# Substitutions in a minibinder against a CutC homolog

The binder covers a surface made mostly of loops on the copper homeostasis protein CutC homolog from Actinomycetes. Glycines and alanines leave the backbone accessible there, among arginines and a few hydrophobic side chains.

Target sequence: MTQGAKATLLEVIALGPRDAEHAEEGGADRLELVTDIASDGLTPPDSVVEAVLEATELPVRVMLRDEDSFKPRDLATLKDTAKRLADVGAREFVFGFLTEDGEVDLDACHALADVLPGLKWTFHRAVDHARDVLAAHAALLELGCDTVLTAGHAGGVAAGADLLRKLAVREAGPRVLVGGGLRAEQIPSLREAGLDAFHVGSGVRTAGWDEPVDVAAVRRWAGLLA

Starting binder sequence: MSRSGSLRERTLDALEAFLKALGGSDQKKESAITDLSDLYEEAVAEGTPESLELAEKIQQALDNPDPDSPAKAELEQYLRENR

Predicted structure:
């Protein structure tokens, strides 16, 4: 089994069921489902989650984020929402919190993960906004997330490439999902470094966020990862 | 998103939006980077000396997304001189 046949993963951001259908048609391997892209993605409504789960066979990771920040607005309500979404069929999630000091908020993350026992989740790009990004990645070893979405730097992959290469060769930690200003021409160098999972949002939105995911754009990105 | 204007005008507007996005949300940075990447490909495909100069400025921006980079001031000066 070759490395490419095993694990190269393309995750695409979806806002609804039409995006899910287009991403699947184009060859995406997984979806991140959010609403309110202007806020960098918030928890979508139950009806949108249900519609997406019905529209695709792909794994769907649902955002749990109730405020345009890296702190929970209301953690108790987020926990109730997580349980409700799991009851309607969501099986994978996305969240991540920082303390006021810019460190990974282990307590908030554990509290939310505890109502999702055994379920997969991604720690999102909050990690890139930590006071010390490399230390934040080390702190994720205390969490049960299977994936971390990171550019290696708050400014995006171009600024974070050196850290991404360090993460690619680390001995332990969640799978590194590369995203945040990711450009197609960066893929060969990142794959050579050992990174094998990639996340794309606006790069598959050739007509912007008010139009559906572009199937041909997804196909081009999927082709780069084959 | 708008495709009005010449390649030059659209590029200068996208560079300005990119510089403004450096202090903004992740999604604003993402969108600005995508717009510049599309314009880069268009400029290279056009292939004139003028469009290749634009491609070089786009590449400078895309390689320097850190707001503390000296590239930011250089690009701001370029915009002032070419508007």
């Amino acid at each position: 089994m070759t490395q490419g046949a095993k694990a190269t993963l393309l995750e695409v951001i979806a806002l609804g069921p039409r995006d899910a259908e287009h991403a699947e048609e184009g060859g995406a391997d997984r979806l991140e489902l959010v609403t309110d892209i202007a806020s960098d993605g918030l928890t979508p409504p139950d009806s949108v989650v249900e519609a997406v789960l019905e529209a695709t066979e792909l794994p769907v990771r649902v955002m749990l984020r109730d405020e345009d920040s890296f702190k929970p607005r209301d953690l108790a309500t987020l926990k109730d929402t997580a349980k409700r979404l799991a009851d309607v069929g969501a099986r994978e999630f996305v969240f991540g919190f920082l303390t006021e000091d810019g460190e990974v908020d282990l307590d908030a993350c554990h509290a939310l993960a505890d109502v999702l026992p055994g379920l997969k989740w991604t720690f999102h790009r909050a990690v890139d906004h930590a006071r010390d990004v490399l230390a934040a990645h080390a702190a994720l070893l205390e969490l049960g997330c299977d994936t971390v979405l990171t550019a290696g730097h708050a400014g995006g992959v171009a600024a974070g490439a050196d850290l991404l290469r360090k993460l690619a060769v680390r001995e332990a930690g969640p799978r590194v999902l590369v995203g945040g200003g990711l450009r197609a021409e960066q893929i060969p160098s990142l794959r050579e470094a050992g990174l094998d999972a990639f996340h794309v949002g606006s790069g598959v939105r050739t007509a912007g966020w008010d139009e559906p995911v572009d199937v041909a754009a997804v196909r081009r990105w999927a082709g780069l990862l084959a | 998103m708008s495709r009005s204007g010449s390649l030059r005008e659209r590029t200068l507007d996208a560079l300005e939006a990119f510089l403004k996005a450096l202090g903004g949300s992740d999604q604003k940075k993402e969108s600005a980077i995508t717009d510049l990447s599309d314009l880069y490909e268009e400029a290279v495909a056009e292939g004139t000396p003028e469009s290749l100069e634009l491609a070089e400025k786009i590449q400078q921006a895309l390689d320097n997304p850190d707001p503390d980079s000296p590239a930011k001031a250089e690009l701001e000066q370029y915009l002032r001189e070419n508007r």

All structures and binding outcomes here are computed predictions, not measurements.

The 83-residue binder engages mainly through helix 2, whose D26, Q27, K29, E30, I33 and T34 meet the target. Helix 3 reaches target R183, and P65 in the following loop rests on target G155, A158 and A159. Each variant is built from and compared with the baseline, meaning the best design so far. Substitutions are always in the binder.

## 1. D38W

D38, on helix 2, has no steady contact with the target. The D38W variant is predicted to be a stronger binder than the starting design and becomes the baseline. W38 lies against target G203 and T206. Glycine leaves room for a flat ring to approach the backbone, so the gain probably comes from newly buried surface.

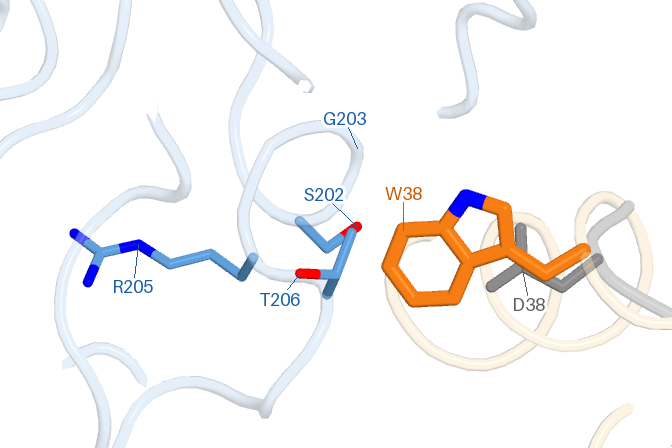
D38W beside target S202, G203, R205 and T206, with the old side chain gray, the new one orange and target residues blue. These views use one predicted model apiece and draw its polar contacts as dashes; a bond that most other predictions lack is treated as absent in the text.

## 2. Q27F, E30D and L62I

On helix 2, Q27 touches target I37, D40 and W209, while E30 hydrogen-bonds to target G181 and S202. L62, on helix 3, meets target R183. Following these substitutions, the modelled complex is more stable, and all three are carried forward.

F27 adds target A38 to the old contacts, D30 forms a salt bridge with target R125 and fits against G180 and G181, and I62 stays against R183. An aromatic ring plausibly suits the hydrophobic patch, but no substitution can be credited alone.

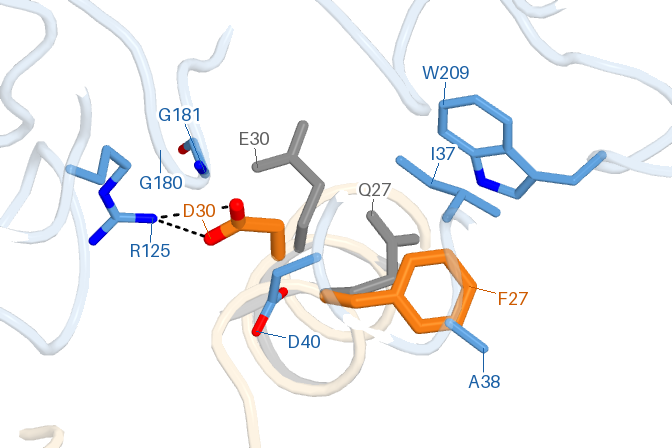
E30D and Q27F among target I37, A38, R125, G180, G181 and W209.

## 3. D26K and W38D

D26 forms a salt bridge with target R125 and a hydrogen bond to H129, and W38 covers target G203 and T206. For predicted binding, the pair is strongly detrimental, and the baseline stays. No reliable binding arrangement emerges. Lysine may be repelled by R125, but removing the useful tryptophan probably also contributes.

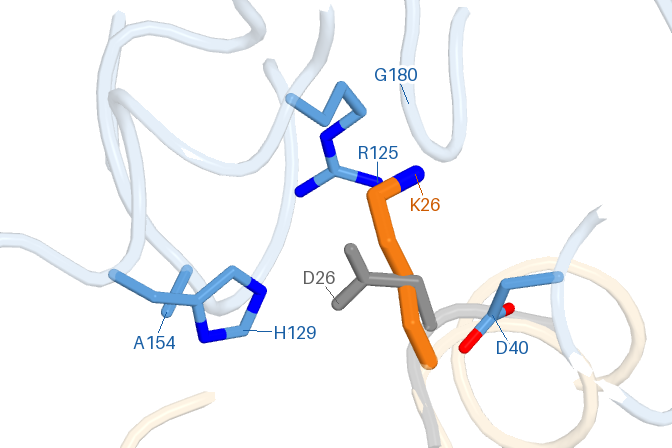
D26K, laid onto the earlier design's pose, near target D40, R125 and H129.

## 4. D26F, Q59F and D63G

D26 holds target R125 and H129. On helix 3, Q59 hydrogen-bonds to target R183, and D63 grazes target A158 and A159. This variant is predicted to bind far more weakly than the baseline and is set aside. Its placement is uncertain. Phenylalanine cannot reproduce either side chain's hydrogen bonding, and glycine may loosen helix 3.

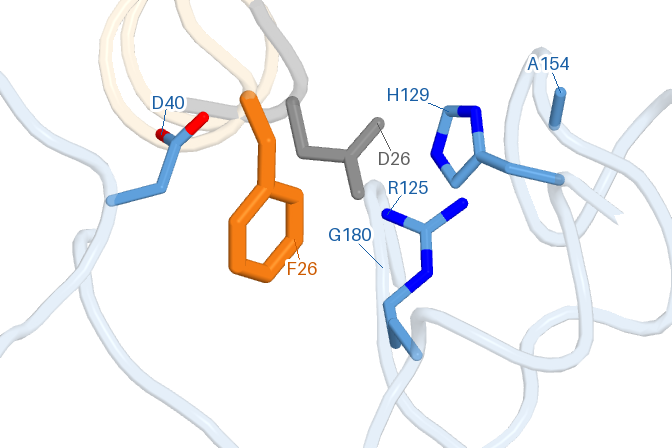
D26F near target D40, R125 and H129.

## 5. D30Y and S37N

D30 pairs with target R125 beside G180 and G181, while S37, further along helix 2, touches target R183. Following both substitutions, the complex is expected to be much less stable, so neither is kept. The binder cannot be placed with confidence. Tyrosine may be too bulky for the aspartate's site, although S37N could share the blame.

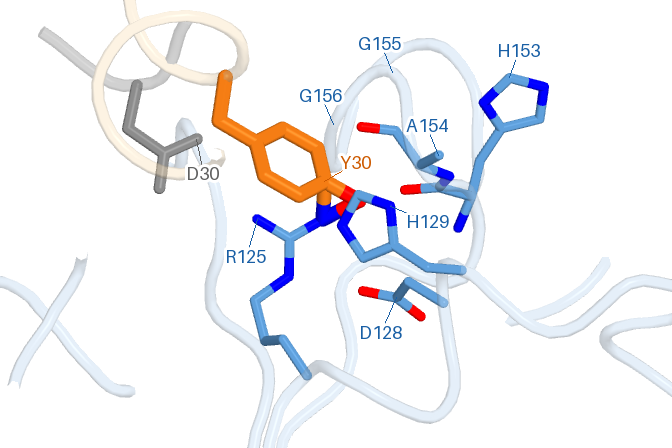
D30Y with target R125, H129, H153, A154 and G155.

## 6. K29G

K29, on helix 2, hydrogen-bonds to the backbone of target A154. As far as computed binding goes, K29G is highly detrimental, and lysine stays. G29 makes no lasting contact, and farther away binder W38 loses target G203 and binder E41 loses target R220. Glycine probably costs both a direct contact and some helix rigidity.

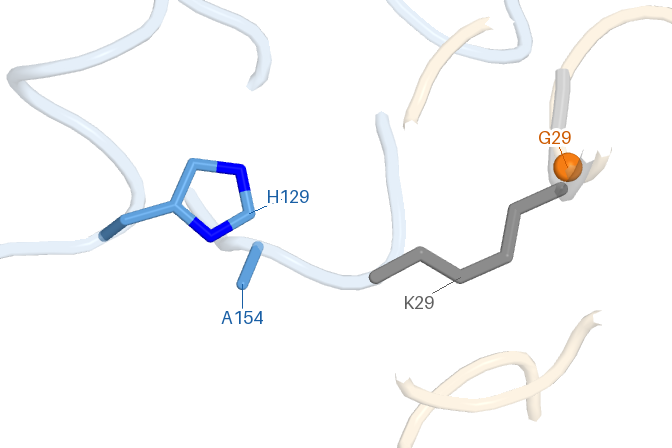
K29G beside target H129 and A154.

## 7. T34S and E41F

On helix 2, T34 rests on and hydrogen-bonds to target S202. E41 forms a salt bridge with target R220, near the like-charged E185. The variant is a much weaker predicted binder and is dropped.

S34 still contacts S202, but F41 finds no steady partner, and binder W38 loses target G203. The missing salt bridge, the missing threonine methyl group or both could be responsible.

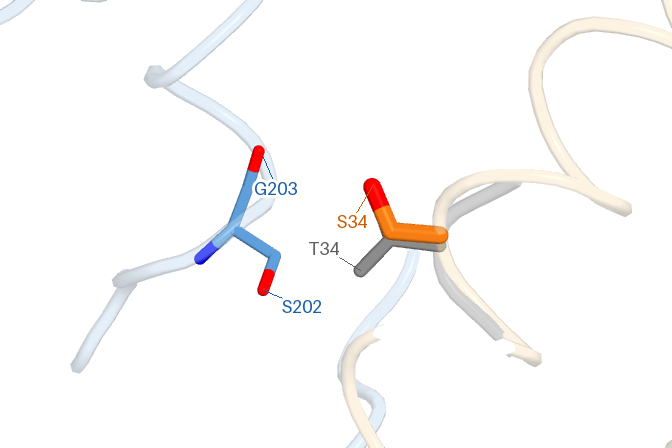
T34S beside target S202 and G203.

## 8. S25V, D30H and E41A

S25, in the loop before helix 2, brushes target D40, while D30 and E41 pair with target R125 and R220, respectively. With these substitutions, the modelled complex is far less stable, and the baseline stands. The binder sits differently, with A41 against target L224 and neither V25 nor H30 engaged. Removing both carboxylates may release helix 2 from its usual position.

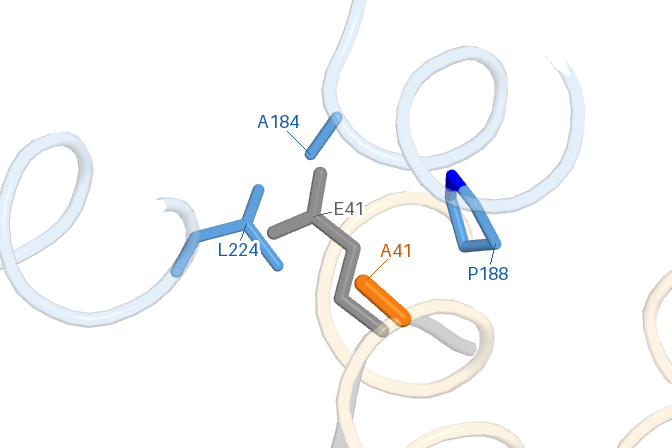
E41A, with the old binder laid onto the new pose, near target A184, P188 and L224.

## 9. K29W and I62L

K29 bonds to the backbone of target A154, and I62 leans on target R183. For predicted binding, the pair is detrimental and is not kept. W29 contacts target G155 instead, including a hydrogen bond to its backbone, and L62 adds a backbone hydrogen bond to R183. Binder D26 and D30 lose some contact with target R125, suggesting that the large ring shifts helix 2, though its effect is not isolated.

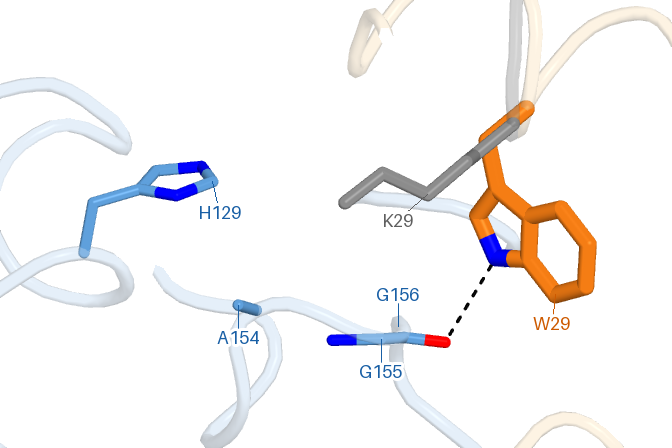
K29W beside target H129, A154, G155 and G156.

## 10. D63K

D63, on helix 3, only skims target A158 and A159. The D63K variant is about the same as the baseline in predicted binding, and aspartate is retained. K63 makes equally faint contact, which probably explains why reversing the charge matters so little.

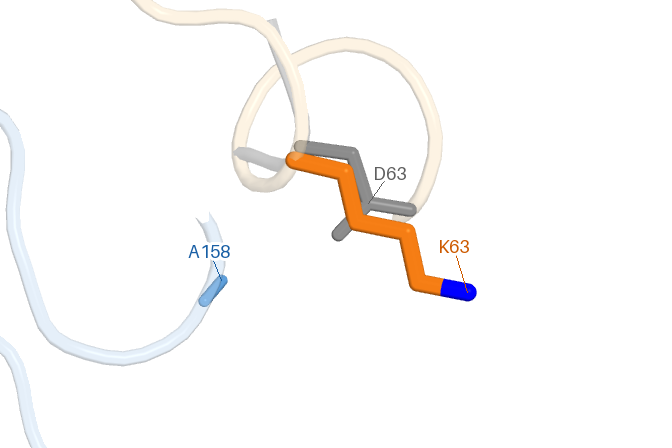
D63K near target A158.

## 11. D26A and W38S

D26 engages target R125 and H129, and W38 lies over target G203 and T206. Following these substitutions, the computed complex is much less stable, and both are discarded. No dependable pose is found. Neither new residue is charged or bulky, so simply losing the old interactions may be enough to explain the decline.

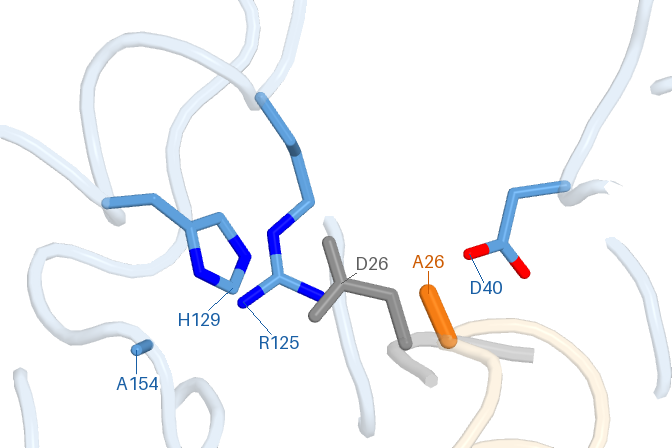
D26A near target D40, R125, H129 and A154.

## 12. S31Q and Q59K

S31, on helix 2, scarcely reaches target S202 and W209, while Q59 hydrogen-bonds to target R183. As far as predicted binding goes, the pair is beneficial, and this variant becomes the baseline.

Q31 hydrogen-bonds to both S202 and W209, whereas K59 puts a positive charge near R183. Binder D30 trades its salt bridge to target R125 for hydrogen bonds to S202. Glutamine's longer reach is a plausible source of the gain, but the two substitutions are not separated.

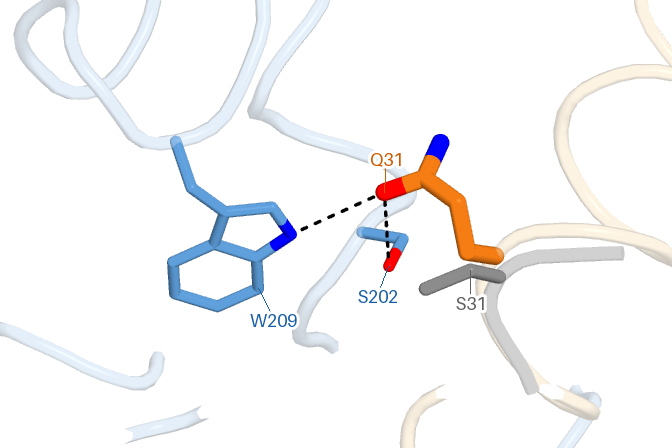
S31Q beside target S202 and W209.

## 13. S25N, D26I and D30L

S25 lightly touches target A38 and D40, D26 holds target R125 and H129, and D30 bonds to target G181 and S202. This variant is expected to be a far weaker binder than the baseline and is set aside. Its position on the target is unresolved. Isoleucine and leucine probably leave the target's polar groups without partners.

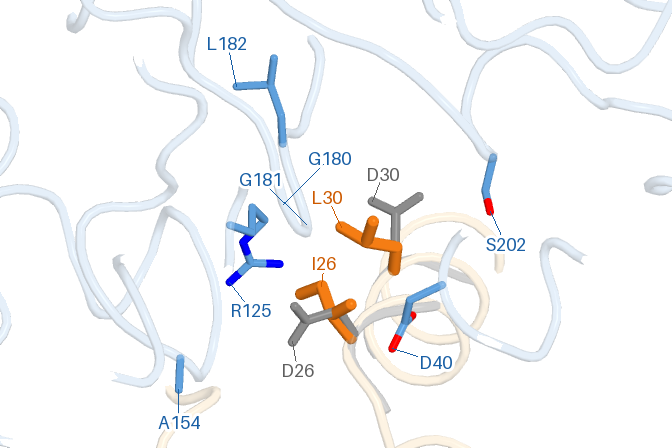
D26I and D30L, laid onto the earlier design's pose, among target D40, R125, G181 and S202.

## 14. A21N

A21, on helix 1, makes no consistent target contact. Following A21N, the modelled complex is about equally stable, and the baseline is unchanged. N21 also stays clear of the target. Binder D30 switches from target S202 back to R125, and Q31 loses its bond to S202, suggesting that this polar network has alternative arrangements of similar value.

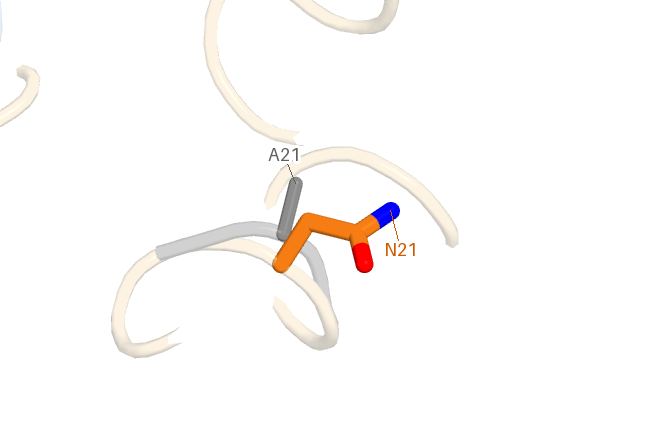
A21N, with no target residue close enough to be drawn.

## 15. T34S and K59Q

T34 sits against target S202, and K59 lies near target R183. For computed binding, the pair is strongly detrimental, and neither is adopted. S34 still touches S202, Q59 hardly reaches R183, and binder W38 loses target G203, as in variant 7. The recurrence suggests that threonine helps seat the tryptophan one turn away, although T34S never appears alone.

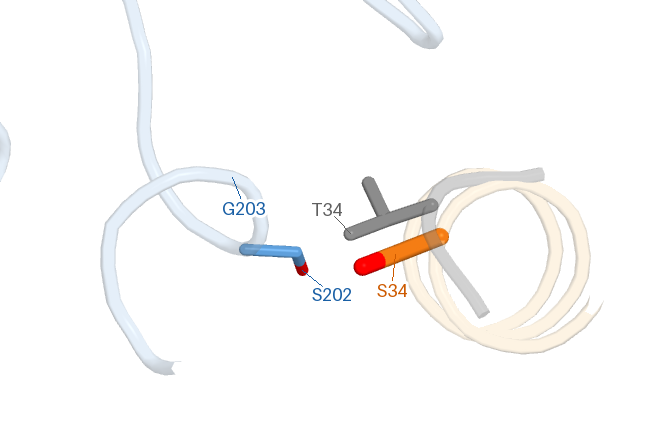
T34S with target S202 and G203.

## 16. D30N and W38E

D30 hydrogen-bonds to target G181 and S202, and W38 covers target G203 and T206. The variant is predicted to bind far more weakly, so the baseline stays. No trustworthy pose shows the new contacts. Asparagine keeps roughly the shape of aspartate without its charge, but the loss of tryptophan prevents a conclusion about that charge alone.

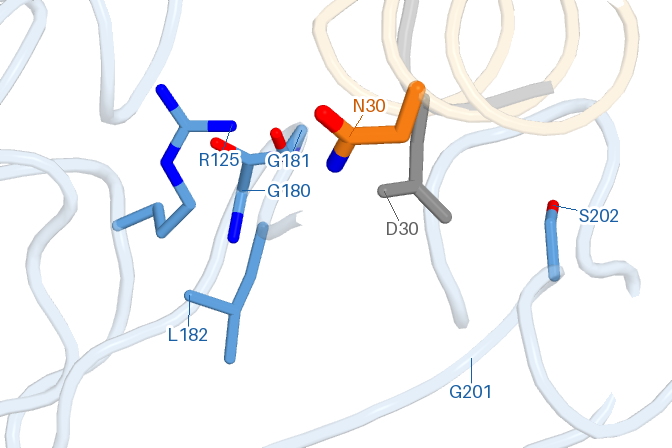
D30N, laid onto the earlier design's pose, near target R125, G180, G181 and S202.

## What the predictions favor

The best design is variant 12, which carries Q27F, E30D, S31Q, D38W, Q59K and L62I. It is predicted to bind far better than the start, with a confidently modelled interface.

Final binder sequence: MSRSGSLRERTLDALEAFLKALGGSDFKKDQAITDLSWLYEEAVAEGTPESLELAEKIKQAIDNPDPDSPAKAELEQYLRENR

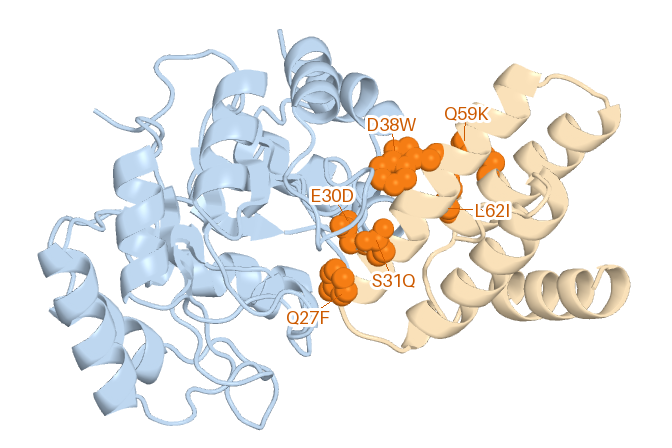
The whole final complex, with the target pale blue, the binder pale orange and side chains that differ from the start as orange spheres.

The predictions favor a helix 2 with a polar center flanked by aromatic rings. W38, whose benefit is isolated, covers target G203 and T206, while F27 meets target I37, A38 and W209. Among the binder's polar residues, D26 pairs with target R125 and H129, K29 reaches the backbone of target A154, and D30 and Q31 hydrogen-bond around target S202. Of these, only K29 is changed alone.

Around them, the favored design keeps I33 and I62 against target R183, T34 against target S202, and E41 paired with target R220. Binder positions 21 and 63 tolerate the substitutions tried singly.

The predictions argue against glycine at binder position 29. On the less direct evidence of combined substitutions, they also disfavor removing the acids at 26, 30 or 41, placing tryptophan at 29, trimming T34 to serine, or replacing W38 with a small or acidic side chain.